# Shaping a nanobody against a fatty acid-binding protein-like target

The target was a fatty acid-binding protein-like protein from Psoroptidia, a group of mites, and the sequence may represent one domain of it.

Target: MAQVIPNDERFFGKFKLISSDNFDAFLKEIGVGFMQRKAANLASPDLELIKEEDGWTTIKVKTPIKNVVNRFKLGEFFQETRVDGKVCKSKVTFEPPNKFIQMQWDDNLEIKYVREFVDNKINVTSTCNGVECLRVYERADK

Starting nanobody (VHH): QVQLVETGGGLVQPGGSLRLSCTASGFTVIDYVMTWYRQAPGKQRELVAVIAGRTDRTNYTDSVRGRFTISRDNTKNMVYLQMNSLKPEDTAVYYCNVFLSDSWGQGTQVTVSS

This is the structural model for those sequences.
Amino acid sequence: MAQVIPNDERFFGKFKLISSDNFDAFLKEIGVGFMQRKAANLASPDLELIKEEDGWTTIKVKTPIKNVVNRFKLGEFFQETRVDGKVCKSKVTFEPPNKFIQMQWDDNLEIKYVREFVDNKINVTSTCNGVECLRVYERADK
Amino acid sequence: QVQLVETGGGLVQPGGSLRLSCTASGFTVIDYVMTWYRQAPGKQRELVAVIAGRTDRTNYTDSVRGRFTISRDNTKNMVYLQMNSLKPEDTAVYYCNVFLSDSWGQGTQVTVSS
């Protein structure tokens, strides 16, 4: 049980989306509506991953009006709002040496996100009911 | 300091046209997916049109496809919604926003009535 993220620069910083595979099918499987899916497929928001004091980690999705900010500690439940506005419960664990596993639940669904840090990239595999999406981010701050 | 101001609404007869404008300040619209939503009385806010920042790709809900056109003027930092062949069911307050934002302006009222 990893309680604290290693002090390792590769897990933090700014990243840009460079590829996306099967995202629309994944969003459809989790129940995201048509227009929200079309908008989400067009968006390429930057990610910022920040190691905070006292073991908190922040994922920041940058928008010009308001940053969407999720803040969590490994192994602890937290709430977050999905792209369609649905409030979900999540928990993130660390799988050494380089993977963060997020489980996410709503009323009827179990959703899994695996964030694998390899070189200067994050490979994000999203899965629900056997439907799998791969999105790859590349480091943009070093 | 970020602001989006919608204008151009009004009263129009069925079959008529209106052009809505969205003036953005504090950020550049080309960098984001820009959206038009509408909200009729007693209904939830509905996303009706989107335009991708750098690619100018667009998409529309079925109820407005072929009648509404979203566009952008990057030199004026503005987003538009050209609405043609208006129907009574298009009556709503129209809002401009950046995708993923939950901060809303006052919107602009469009009323389609004979």

The target's site combined a helical stretch from Phe34 to Leu42, loop residues Ala43, Pro45, Thr63 to Lys66 and Val83, and strand residues Val61 and Val68. Numbering runs sequentially along each chain and follows no antibody scheme.

All structures and outcomes here were computed, and none was measured in a laboratory. Each candidate was built on the best design so far, called the template, and compared with it. Substitutions always refer to the binder.

## 1. Position 50

In CDR2, p.Val50Ile was expected to help. Valine had rested against the target's Met35, while isoleucine also reached Lys38 and Ala39, and the binder's Asn59 picked up target Phe34. The extra carbon probably filled space along the helix. This candidate became the template.

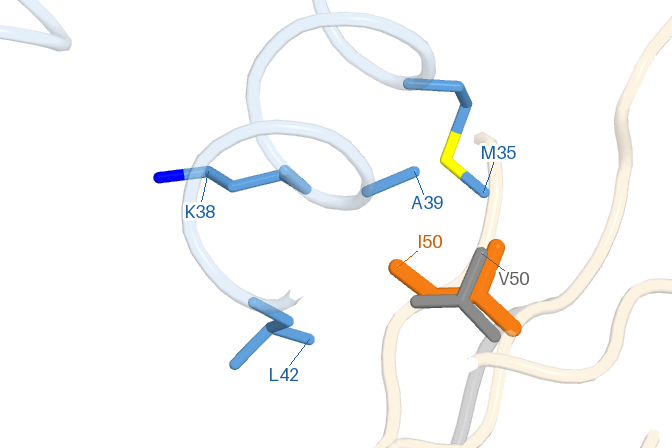
Close-up of p.Val50Ile, with the old side chain gray, the new one orange and target Met35, Lys38, Ala39 and Leu42 blue. In every panel, a dashed line is a polar contact in that particular model; some don't hold up in repeat predictions, and the text doesn't count them.

## 2. Position 103

The CDR3 substitution p.Ser103Ile was expected to hurt badly. Serine had only grazed the target's Ile65, and with isoleucine the binder could not be placed reliably. A branched side chain may have crowded the loop, but so slight a contact explained little.

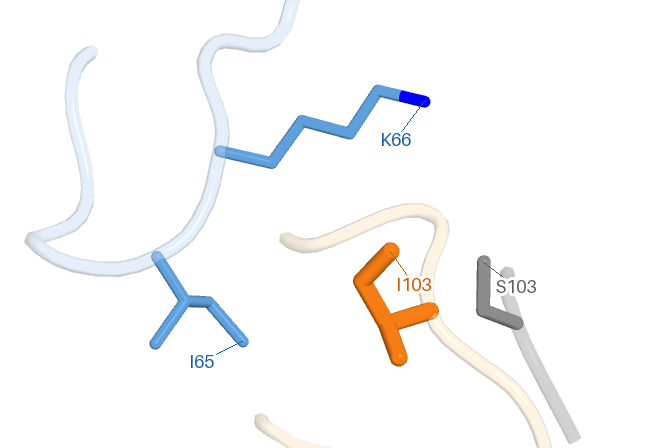
The p.Ser103Ile substitution beside target Ile65 and Lys66.

## 3. Positions 53 and 101

A large setback was predicted for p.Gly53Ala/p.Ser101Phe. Gly53 in CDR2 had made no steady contact, whereas Ser101 in CDR3 had lain against the target's Ile65. The candidate had no dependable pose. Phenylalanine may have been too bulky there, though neither substitution was tested alone.

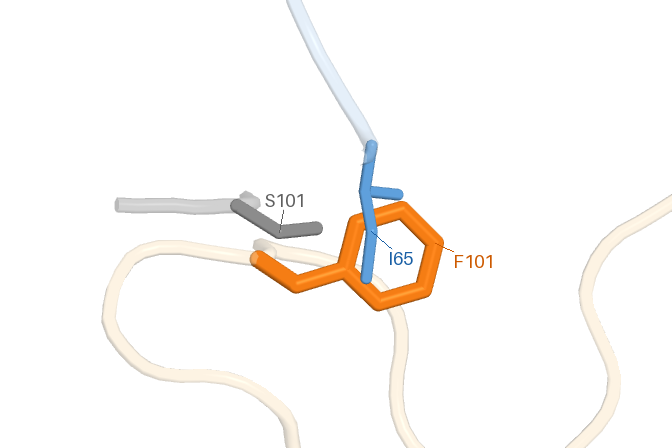
The p.Ser101Phe substitution beside target Ile65.

## 4. Positions 33 and 99

Together, p.Val33Phe/p.Phe99Leu were expected to hurt severely. Val33 in CDR1 had touched the target's Ala39, Leu42 and Ala43, and Phe99 in CDR3 had covered Ala39, Ala40, Ala43 and Val83. No trustworthy complex emerged. Enlarging one side chain and shrinking its neighbour probably spoiled their shared fit on the helix.

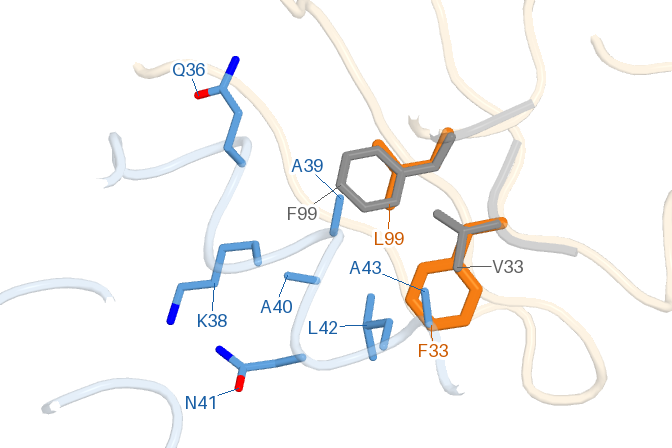
The p.Val33Phe/p.Phe99Leu candidate laid onto the earlier pose, near target Gln36, Ala39, Ala40, Leu42 and Ala43.

## 5. Positions 53 and 99

The pair p.Gly53Pro/p.Phe99Tyr was expected to help. Tyrosine kept the contacts with target Ala39, Ala40 and Val83, gave up Ala43, and hydrogen-bonded to both the backbone and side chain of Gln36. Proline brushed target Leu42, where glycine had made no steady contact. Binder Asn59 left Phe34, and binder Asp102 stopped packing against Lys66.

The new hydroxyl offered a plausible explanation, but proline may also have stiffened CDR2, so the credit could not be divided. Both entered the template.

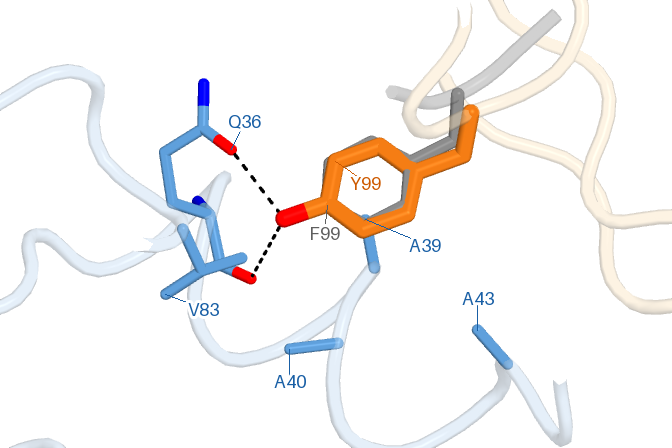
The p.Phe99Tyr substitution among target Gln36, Ala39, Ala40, Ala43 and Val83.

## 6. Position 59

Little difference was expected from p.Asn59Ser in CDR2. Both small polar residues leaned on the target's Lys38, suggesting that the amide was dispensable. The template kept asparagine.

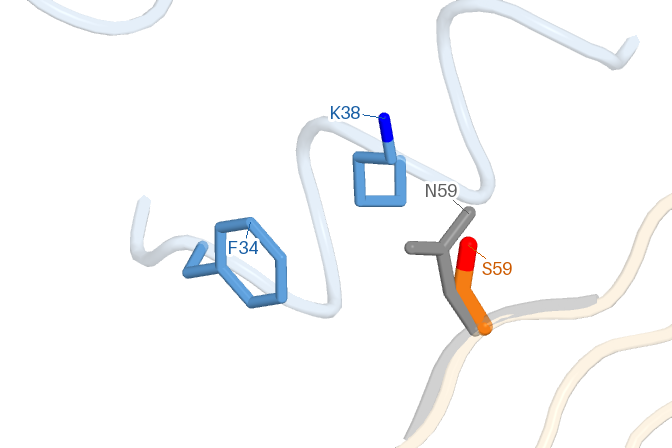
The p.Asn59Ser substitution near target Phe34 and Lys38.

## 7. Position 99

On its own, p.Tyr99Leu was expected to hurt greatly. Tyrosine had bonded to the target's Gln36 and covered Ala39, Ala40 and Val83, but with leucine the pose became uncertain. Phenylalanine had supported a pose without a hydroxyl, so losing the flat ring probably mattered as well.

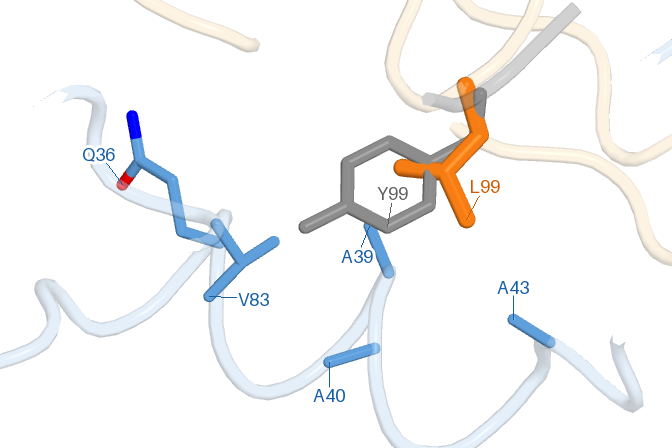
The p.Tyr99Leu substitution among target Gln36, Ala39, Ala40, Ala43 and Val83.

## 8. Positions 50 and 53

With p.Ile50Val/p.Pro53Ala, the prediction worsened sharply. Valine touched target Ala39 and Leu42 but let go of Met35 and Lys38, and alanine lacked proline's light contact with Leu42. Binder Val33 lost Ala39, and Tyr99 lost its hydrogen bonds to Gln36. The binder seemed to have shifted along the helix, through either substitution or both.

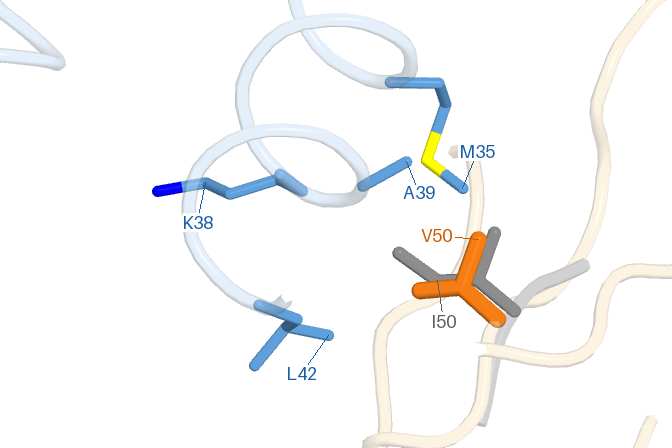
The p.Ile50Val substitution beside target Met35, Lys38, Ala39 and Leu42.

## 9. Positions 27 and 32

In CDR1, p.Phe27Tyr/p.Tyr32Phe was expected to hurt considerably. Residue 32 stayed on the target's Pro64, while residue 27 lost Pro64 and kept Ile65. The binder's framework residues Val2 and Leu4 came off Ile65, and Val33 came off Ala39. New contacts from binder Ile50 to Leu42 and Leu100 to Thr63 evidently did not compensate.

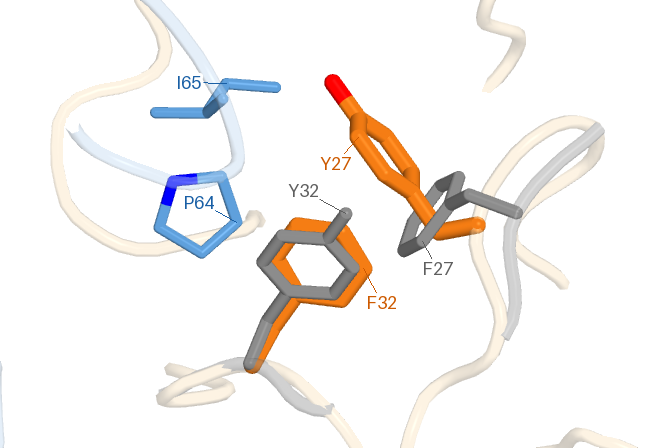
The p.Phe27Tyr/p.Tyr32Phe substitutions near target Pro64 and Ile65, with the old binder laid onto the new pose.

## 10. Position 27

Taken alone, p.Phe27Tyr was also expected to do great harm. Again the ring lost target Pro64, binder Val2 and Leu4 left Ile65, and Leu100 gained Thr63. Binder Val98 lost Pro64 too. This substitution was therefore sufficient for a large loss, probably because its hydroxyl disturbed the nonpolar cluster around the target's loop.

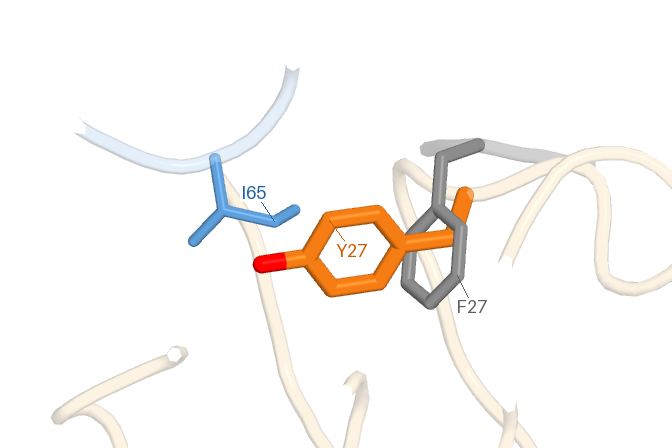
The p.Phe27Tyr substitution near target Ile65, with the old binder laid onto the new pose.

## 11. Positions 32 and 100

The combination p.Tyr32Asn/p.Leu100Asn was expected to hurt heavily. Asn32 merely skimmed target Pro64 and Ile65, where tyrosine had sat on Pro64. In CDR3, residue 100 exchanged packing on target Pro45 for a backbone hydrogen bond to Lys66. Binder Leu4, Phe27 and Val33 lost Ile65, Pro64 and Ala43, respectively. The polar gain apparently could not replace the lost nonpolar surface.

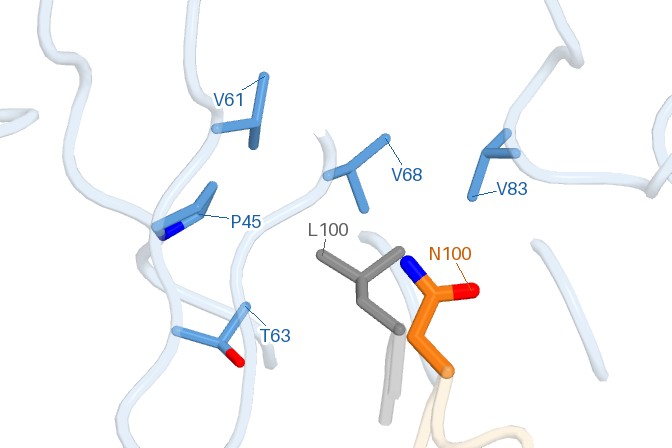
The p.Leu100Asn substitution among target Pro45, Val61, Thr63, Val68 and Val83.

## 12. Position 99

The larger ring of p.Tyr99Trp was expected to hurt. Tryptophan kept target Ala39, Ala40 and Val83, added Ala43 and still bonded to the Gln36 side chain, but lost the bond to its backbone. Binder Ile50 gained Leu42, while Leu4 lost Ile65 and Leu100 lost Pro45. The extra bulk may have nudged its neighbours out of place.

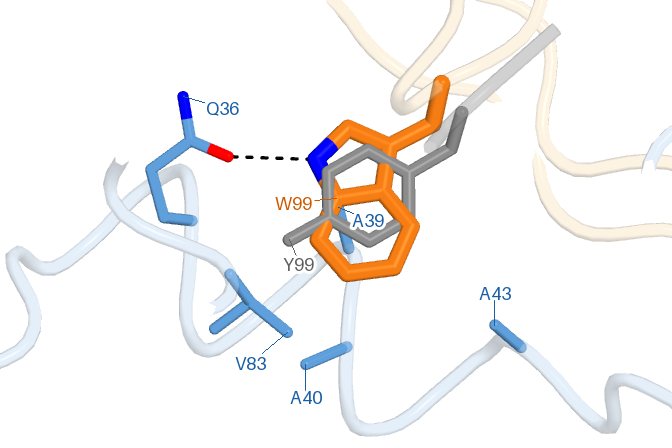
The p.Tyr99Trp substitution among target Gln36, Ala39, Ala40, Ala43 and Val83.

## 13. Position 50

Trimming the side chain with p.Ile50Ala was expected to hurt a great deal. Isoleucine had spanned the target's Met35, Lys38 and Ala39, and without it no reliable binding arrangement appeared. A lone methyl group was probably too short to reach them.

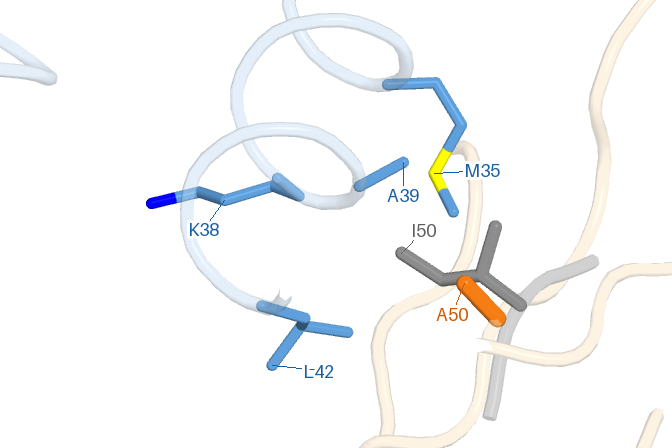
The p.Ile50Ala substitution beside target Met35, Lys38, Ala39 and Leu42.

## 14. Position 50

For p.Ile50Thr, the expected harm was large. Threonine made only faint contact with target Met35 and Ala39 and none with Lys38, and binder Ser101 slipped off Ile65. Although branched like isoleucine, threonine is shorter and polar, which likely suited this greasy patch poorly.

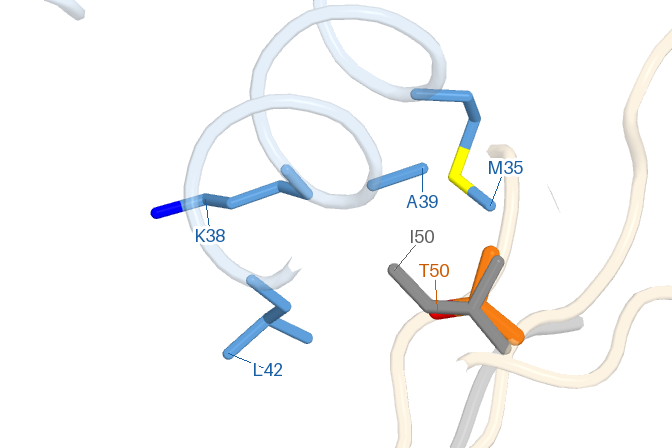
The p.Ile50Thr substitution beside target Met35, Lys38, Ala39 and Leu42.

## 15. Position 50

The isomer swap p.Ile50Leu was expected to make no real difference. Leucine met the same target residues, Met35, Lys38 and Ala39. Alongside valine, alanine and threonine, this suggested that nonpolar volume mattered more than the branch point. Isoleucine stayed in the template.

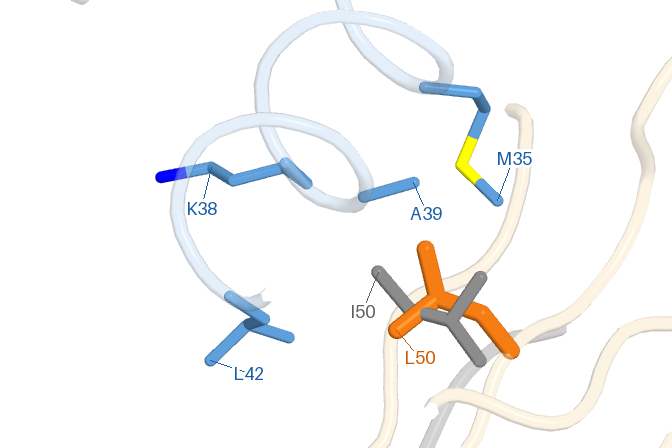
The p.Ile50Leu substitution beside target Met35, Lys38, Ala39 and Leu42.

## 16. Position 102

In CDR3, p.Asp102Gly was expected to help. Aspartate had formed a salt bridge with the target's Lys66, which glycine scarcely touched, so the contacts did not explain the gain. Exposed salt bridges often contribute little, and glycine may have let the loop settle more comfortably. This candidate became the template.

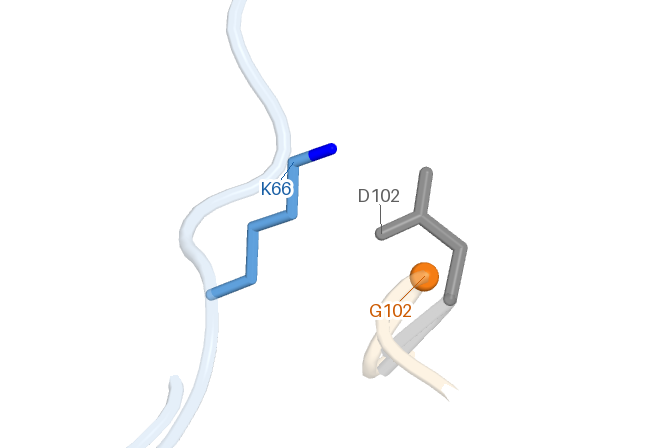
The p.Asp102Gly substitution beside target Lys66.

## 17. Positions 27 and 101

Finally, p.Phe27Glu/p.Ser101Asp was expected to hurt profoundly. Phe27 had lain on the target's Pro64 and Ile65, and Ser101 on Ile65. With both made acidic, no convincing pose remained. Burying charge against this nonpolar loop was probably costly, although the two effects were not separated.

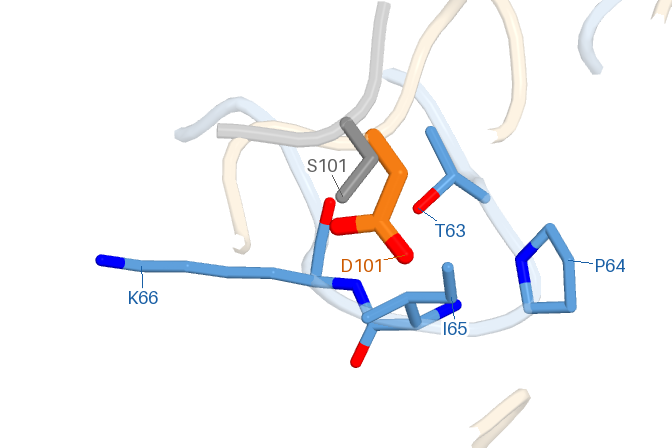
The p.Ser101Asp substitution near target Thr63, Pro64, Ile65 and Lys66, with the candidate laid onto the earlier pose.

## The resulting design

Candidate 16 was the best overall, carrying p.Val50Ile/p.Gly53Pro/p.Phe99Tyr/p.Asp102Gly. It was predicted to be far better than the starting nanobody, and its interface was modelled with confidence.

Final sequence: QVQLVETGGGLVQPGGSLRLSCTASGFTVIDYVMTWYRQAPGKQRELVAIIAPRTDRTNYTDSVRGRFTISRDNTKNMVYLQMNSLKPEDTAVYYCNVYLSGSWGQGTQVTVSS

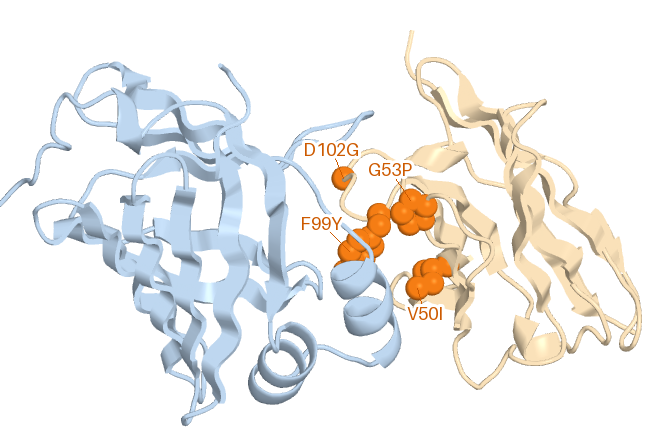
The final complex, with the target pale blue, the binder pale orange and side chains that differ from the start as orange spheres.

## What this target wants from a binder

The predictions favored close, mostly nonpolar packing on two patches. On the helix, binder position 50 needed isoleucine or leucine against target Met35, Lys38 and Ala39. Position 99 did best as tyrosine, covering target Ala39 and Ala40 and hydrogen-bonding to Gln36. Binder Val33, Leu47, Ala52 and Thr61 completed this face, and position 59 accepted asparagine or serine. Pro53 accompanied an improvement but was never tested alone.

At the target's Pro64 and Ile65, the predictions favored phenylalanine at binder position 27, supported by Val2, Leu4, Tyr32, Val98 and Ser101. Nearby, binder Leu100 covered target Pro45 and Val83. Glycine was preferred to aspartate at position 102, so the salt bridge to target Lys66 appeared unnecessary.

The predictions argued against short or polar side chains at binder position 50, leucine or tryptophan at 99, tyrosine at 27 and isoleucine at 103. Charge at 27 or 101, bulk at 33 or 101, and asparagine at 32 or 100 also looked risky, though that evidence came only from paired substitutions.